The starting design is a three-helix, 64-residue minibinder aimed at cytochrome b562 from Acinetobacter.

Target: MKTVWFSALFLSCFGLSHLATAATLHDNMVTIATAYADFNKSTNANDASSALTKMRMAALDSKTSKPNKLKNQPDNSAPVKDYQAGLDQLVAEIDKTSGLVKANQLAQAKVEGKNLLNIRNENHKRFK

Starting binder: SFLDEVEPELEDLFALAPMFGEEENIEGFDAYFRRQGYSRRQRRLMLRRLREMYREFEREEEEQ

Co-folded model of the target and the binder:
Amino acid sequence: MKTVWFSALFLSCFGLSHLATAATLHDNMVTIATAYADFNKSTNANDASSALTKMRMAALDSKTSKPNKLKNQPDNSAPVKDYQAGLDQLVAEIDKTSGLVKANQLAQAKVEGKNLLNIRNENHKRFK
Amino acid sequence: SFLDEVEPELEDLFALAPMFGEEENIEGFDAYFRRQGYSRRQRRLMLRRLREMYREFEREEEEQ
Repeated sequence: MKTVWFSALFLSCFGLSHLATAATLHDNMVTIATAYADFNKSTNANDASSALTKMRMAALDSKTSKPNKLKNQPDNSAPVKDYQAGLDQLVAEIDKTSGLVKANQLAQAKVEGKNLLNIRNENHKRFK
Repeated sequence: SFLDEVEPELEDLFALAPMFGEEENIEGFDAYFRRQGYSRRQRRLMLRRLREMYREFEREEEEQ
């Protein structure tokens, strides 16, 4: 009984913190870029993995929003699905790069991470 | 110069910044630069440089 009351009060506080920390699409795009820079600056596996995790979370969060060019498109429309597929490509490449970090191949992970630029170019042209 | 010193970091930040085609996302880096300890003047210069990189990227894509 007392544990339930403590948990209920704690959930209310977390609800407010969640609203205060909710990221806009703009914030998520900034986080993707800054996390990539942090990954490139990293010199050990822990810092590299931390940066890639931040990037991954921001990419996934971005799927729940529509960029300004797509605001008037239905959520199930082809342009919105193409946008989400571009983020899925990004997440897949992040996961591949993270696998190399976890395998103690940081130098190879840095080389693999350059492929994110190709994903950027494909998606930038598609959504101009 | 200051911009020469930070250019490599700006290139890394820029690498994914234009992914979604919106130059306005570059203004969002101000909070990141502030956390890194850059002054208001330094942050203004860095943001202007990032805008230049975005516009150059757009021009190069249009030429292909």

All structures and binding effects here are model predictions, not experimental findings.

The binder's first helix lays L16, M19 and F20 against a largely hydrophobic target surface that includes M29, I32, Y36, L87 and L90. Its second helix runs along target residues H26 to D38, and its third meets the target's H124, K125 and K128.

## Step 1: Positions 28 and 57

Binder G28 grazes target H26 and V30, while F57 rests on target R120, N121 and H124. What do G28->F and F57->T do?

Prediction: The pair scores below the start and yields no reliable pose. Crowding at 28 or lost aromatic packing at 57 could be responsible.

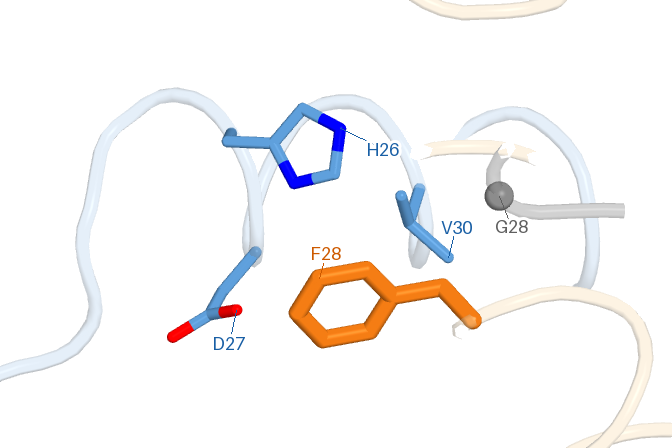
G28->F beside target H26, D27 and V30, with the old side chain gray, the new one orange and target residues blue. The close-ups each come from a single predicted structure, whose polar contacts are dashed; the text goes by what most predictions agree on, which may be fewer bonds.

## Step 2: Positions 12 and 22

Binder D12 touches target A37 and N40, and E22 hydrogen-bonds to the backbone of target N68. How do D12->L and E22->R fare?

Prediction: They are expected to reduce affinity. The pose is too uncertain to read, though leucine cannot hydrogen-bond through its side chain and arginine reverses a charge.

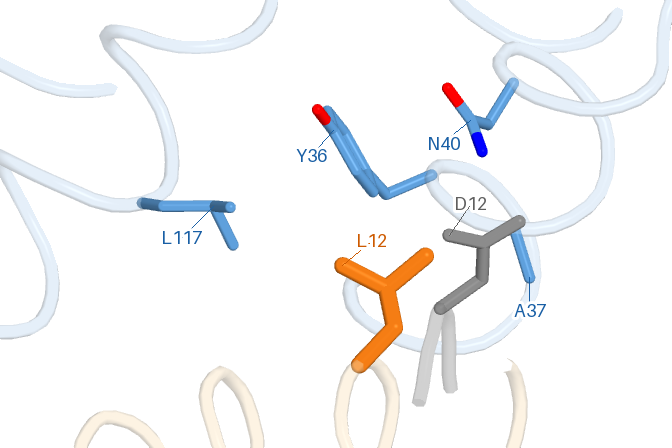
D12->L near target Y36, A37 and N40.

## Step 3: Positions 16 and 61

Binder L16 packs against target I32, Y36, L116 and R120, while E61 touches target K125 and pairs with K128. What follows from L16->A and E61->D?

Prediction: Modelled binding is about unchanged, so the start stays. A16 touches target A33 and Y36, and D61 keeps the salt bridge. The contacts do not explain why losing leucine's packing costs so little.

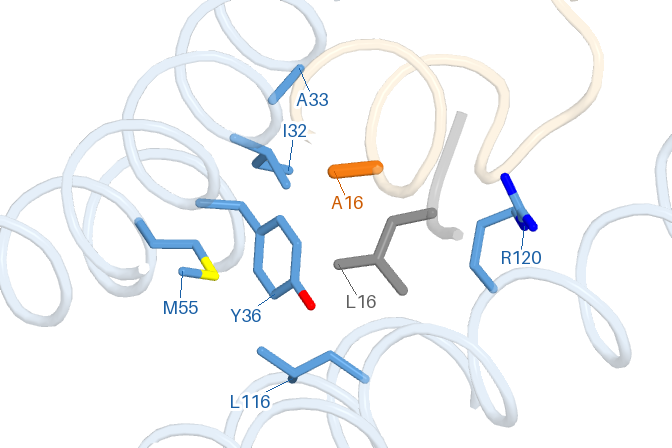
L16->A among target I32, A33, Y36, L116 and R120.

## Step 4: Positions 9 and 58

Binder E9 forms a salt bridge with target K41. E58 forms one with target K128 and hydrogen-bonds to H124. What about E9->D with E58->P?

Prediction: This is predicted to weaken binding, with no dependable pose. Proline may disrupt the third helix, and aspartate may fall short of K41.

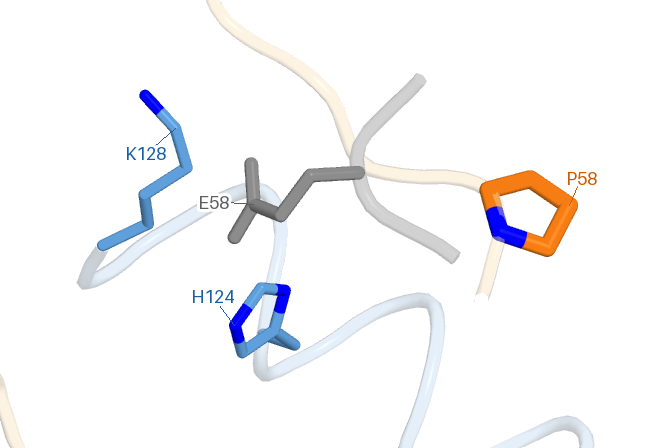
E58->P near target H124 and K128.

## Step 5: Positions 13 and 15

Binder L13 lies on target T34 and A37. A15 lies on target Y36, its backbone hydrogen-bonded to R120. How do L13->T and A15->R compare?

Prediction: They score below the start. R15 keeps the backbone bond and reaches target L117, but T13 makes no lasting contact, suggesting lost hydrophobic packing as one cause.

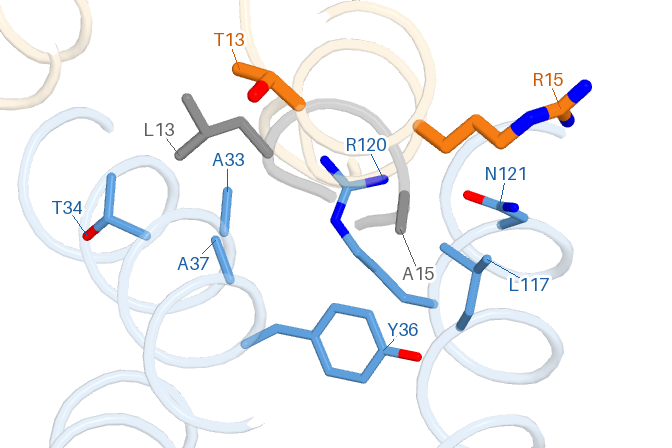
A15->R and L13->T with target T34, Y36, A37, L117 and R120.

## Step 6: Positions 19 and 20

Binder M19 contacts target L90, R120 and N123, and F20 contacts target M29, Y83 and L87. What happens with M19->W and F20->L?

Prediction: Expected affinity holds about level, and neither is kept. W19 adds target L87 while L20 retains only M29, so growth at one position may offset shrinkage next door.

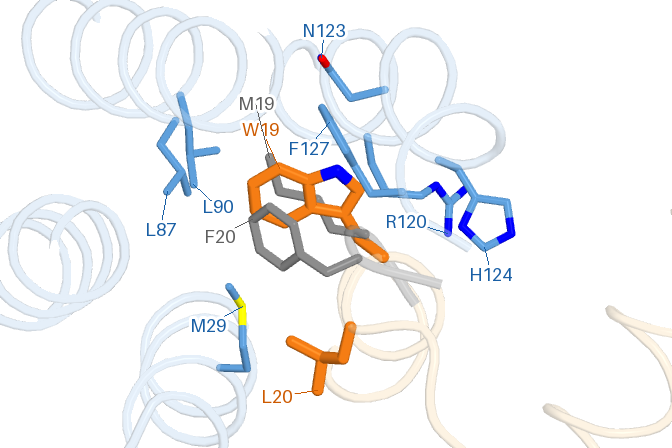
M19->W and F20->L with target M29, L87, L90, R120 and N123.

## Step 7: Position 12

Binder D12 sits against target A37 and N40. What does D12->S do alone?

Prediction: It is predicted to strengthen binding and is carried forward. S12 stays on A37 and hydrogen-bonds to N40, while binder F20 gains target F127. A small, neutral hydroxyl probably suits this spot better than a carboxylate.

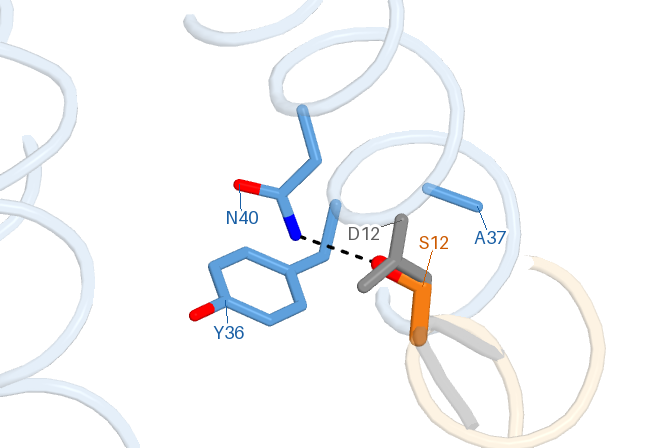
D12->S beside target Y36, A37 and N40.

## Step 8: Positions 24 and 57

Binder E24 only brushes target H26 and N68, and F57 now rests on target H124 alone. What comes of E24->A and F57->L?

Prediction: The pair scores above the best design so far, and both stay. A24 packs on target M29, L57 keeps H124, and binder M19 and E23 gain backbone hydrogen bonds to target H124 and H26, respectively. Alanine may permit a closer fit, though neither substitution is isolated.

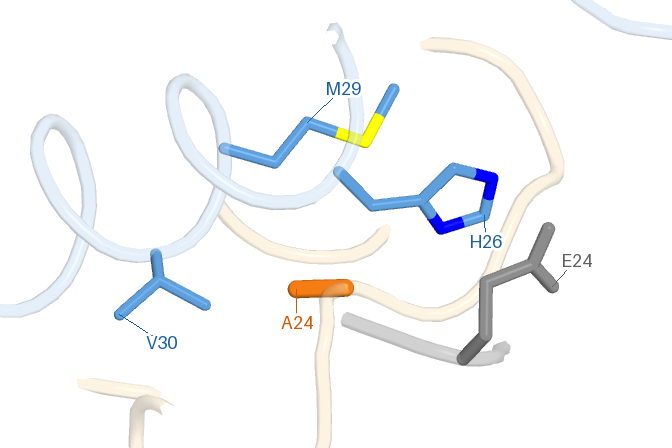
E24->A near target H26, M29 and V30, with the old binder overlaid on the new pose.

## Step 9: Positions 9 and 61

Binder E9 pairs with target K41, while E61 hydrogen-bonds to target H124 and touches K128. How do E9->Q and E61->L fare?

Prediction: Affinity is expected to fall. Q9 loses the salt bridge, and L61 merely packs on H124, from which binder L57 slips away. Removing acids near target lysines probably costs attraction.

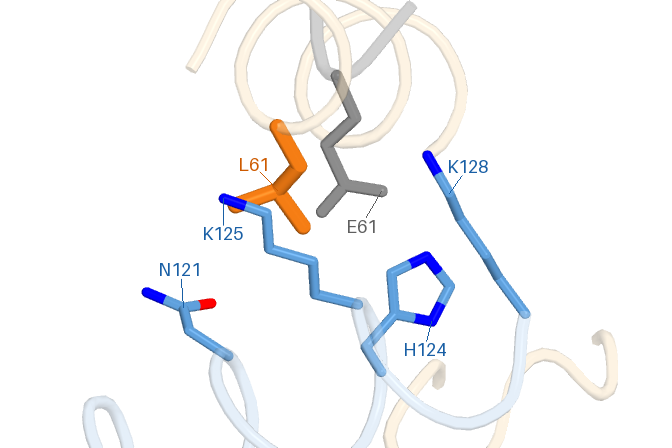
E61->L near target H124, K125 and K128.

## Step 10: Positions 22 and 28

Binder E22 touches target P67 and hydrogen-bonds to H26 and the N68 backbone. G28 skims target V30. What do E22->D and G28->S do?

Prediction: They are predicted to weaken binding. S28 packs on V30, but D22 holds no steady contact, probably because aspartate is a carbon too short.

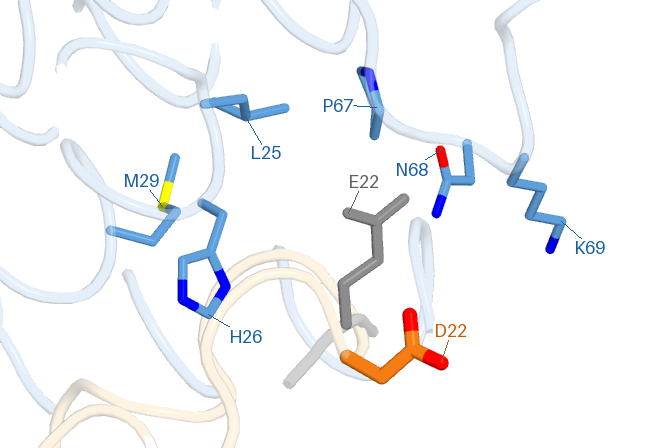
E22->D near target H26, P67 and N68.

## Step 11: Positions 22 and 24

Binder E22 spans target H26 and N68, and A24 sits on target M29. What if E22->D comes with A24->E?

Prediction: This scores far below the best design so far. D22 hardly reaches H26, E24 trades M29 for H26, and binder M19 and F20 lose target L90 and Y83, respectively. The steeper drop than in step 10 suggests that glutamate suits position 24 poorly.

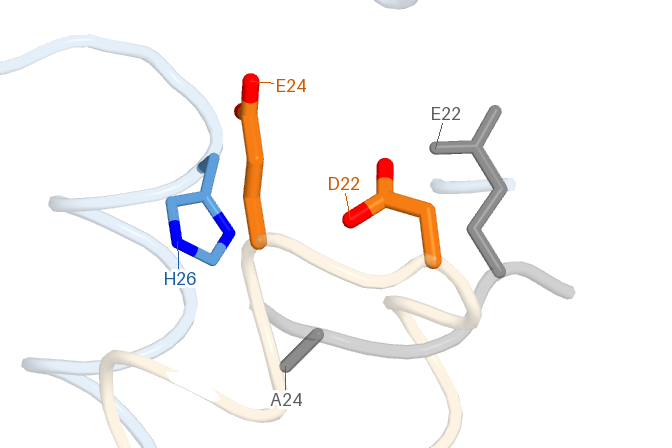
E22->D and A24->E near target H26, with the old binder overlaid on the new pose.

## Step 12: Positions 16 and 32

Binder L16 nestles among target I32, Y36, L116 and R120. Binder Y32 touches target T34 and hydrogen-bonds to D38 and K41. What follows from L16->Y and Y32->L?

Prediction: The pair is expected to reduce affinity sharply. Y16 adds target M55, L90 and L117, but L32 touches only V30, and binder S12 and L13 lose contacts. The bulky ring may displace the first helix, and the lost hydrogen bonds at 32 may also matter.

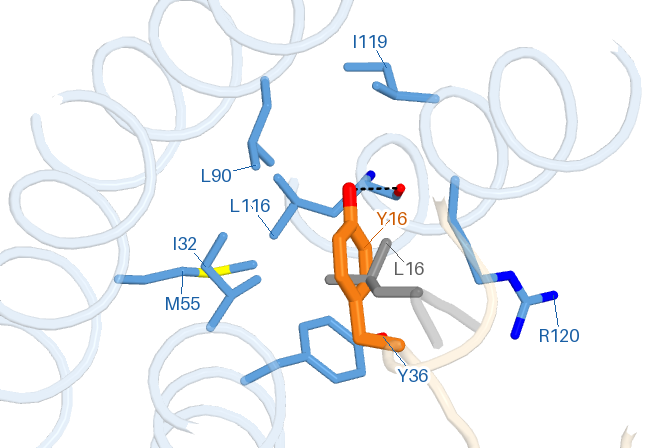
L16->Y among target I32, Y36, M55, L90, L116 and R120.

## Step 13: Positions 25 and 63

Binder N25 touches target H26 and hydrogen-bonds to D27, while E63 has no stable target contact. How do N25->I and E63->Q compare?

Prediction: They are predicted to strengthen binding and are kept. I25 only grazes target M29, and Q63 stays free. Binder L16, A17 and P18 gain packing on target L117, M29 and H124, respectively, while E9 and S12 lose their polar bonds. The benefit may be indirect, through a shifted pose.

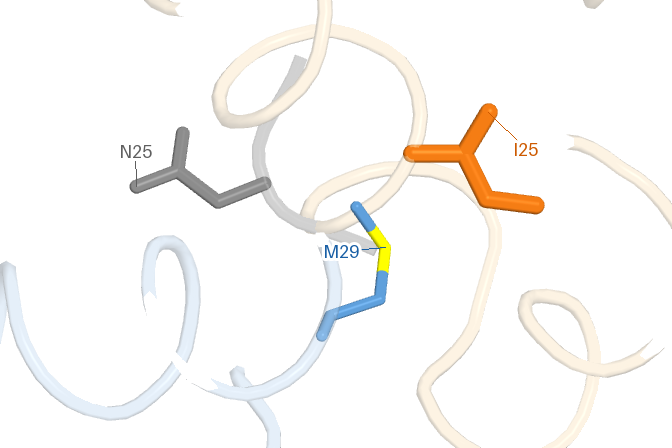
N25->I near target M29, with the old binder overlaid on the new pose.

## Step 14: Positions 25 and 64

Binder I25 lightly touches target M29, and the terminal Q64 has no steady partner. What about I25->V with Q64->E?

Prediction: Computed binding is much weaker. V25 still grazes M29, and E64 forms a salt bridge with target K125. Binder A17 and F29 both lose target M29, which may matter, but the contacts do not explain so large a drop.

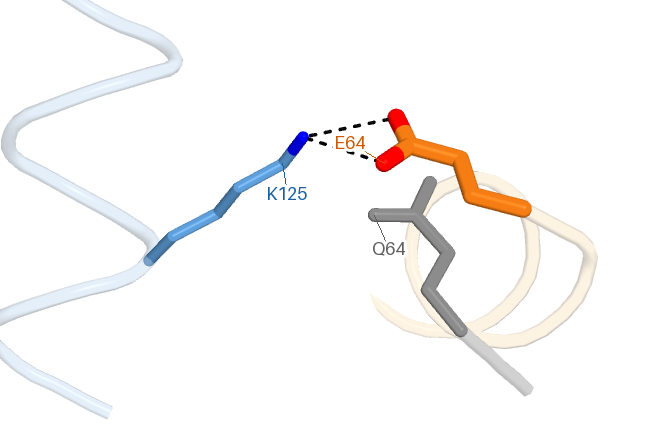
Q64->E beside target K125.

## Step 15: Positions 29 and 61

Binder F29 covers target M29, V30 and A33. E61 hydrogen-bonds to target H124 and touches K125. What do F29->L and E61->A do?

Prediction: They score far below the best design so far. L29 barely reaches M29 and V30, and A61 keeps only K125. Losing the ring's broad surface, the acid's hydrogen bond, or both is the likely cause.

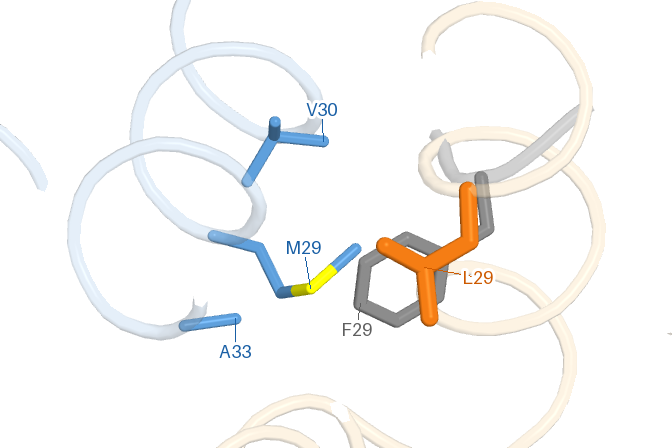
F29->L against target M29, V30 and A33.

## Step 16: Positions 19 and 27

Binder M19 packs on target L90, R120 and N123, and E27 on target H26. What comes of M19->L and E27->D?

Prediction: The pair is expected to enhance affinity and is kept. L19 retains L90 and R120, D27 retains H26, and binder S12 regains target A37. The less flexible leucine may fit more economically, though the contacts reveal little.

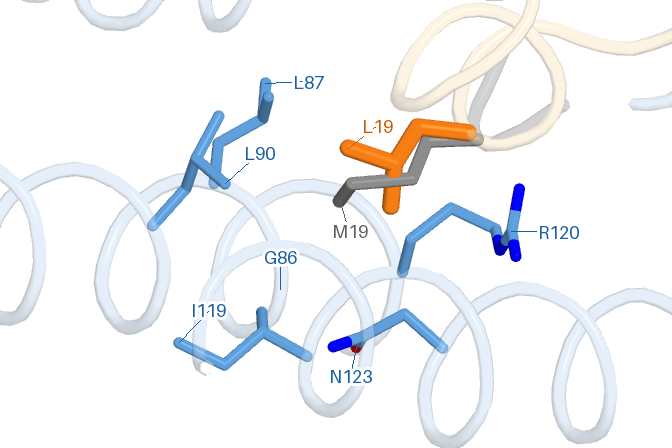
M19->L among target L87, L90, R120 and N123.

## What the target wants

The best design overall comes from step 16 and carries D12->S, M19->L, E24->A, N25->I, E27->D, F57->L and E63->Q. It scores far above the start, with a confidently predicted interface.

Final binder: SFLDEVEPELESLFALAPLFGEEAIIDGFDAYFRRQGYSRRQRRLMLRRLREMYRELEREEEQQ

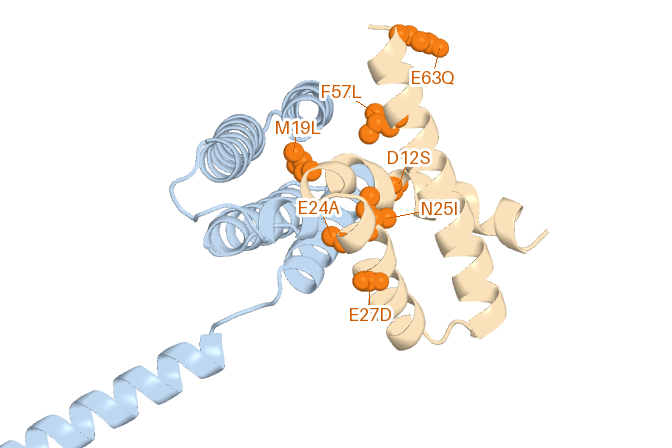
The final complex, with the target pale blue, the binder pale orange and side chains that differ from the start as orange spheres.

The predictions favor a hydrophobic center: binder L13, L16, L19 and F20 against target M29, I32, A33, Y36, L87 and L90. On the second helix they favor aromatic F29 and Y32 over the target stretch from M29 to T34. Around that center, they favor serine at binder position 12, alanine at 24, isoleucine at 25, glutamate's reach at 22, leucine at 57 against target H124, and an acid at 61 facing H124, K125 and K128.

The predictions argue against shortening binder E22, removing the charge at 61, placing proline at 58, putting tyrosine at 16 or shrinking the rings at 29 and 32. Only D12->S is tested alone, so the other preferences are inferences from paired substitutions.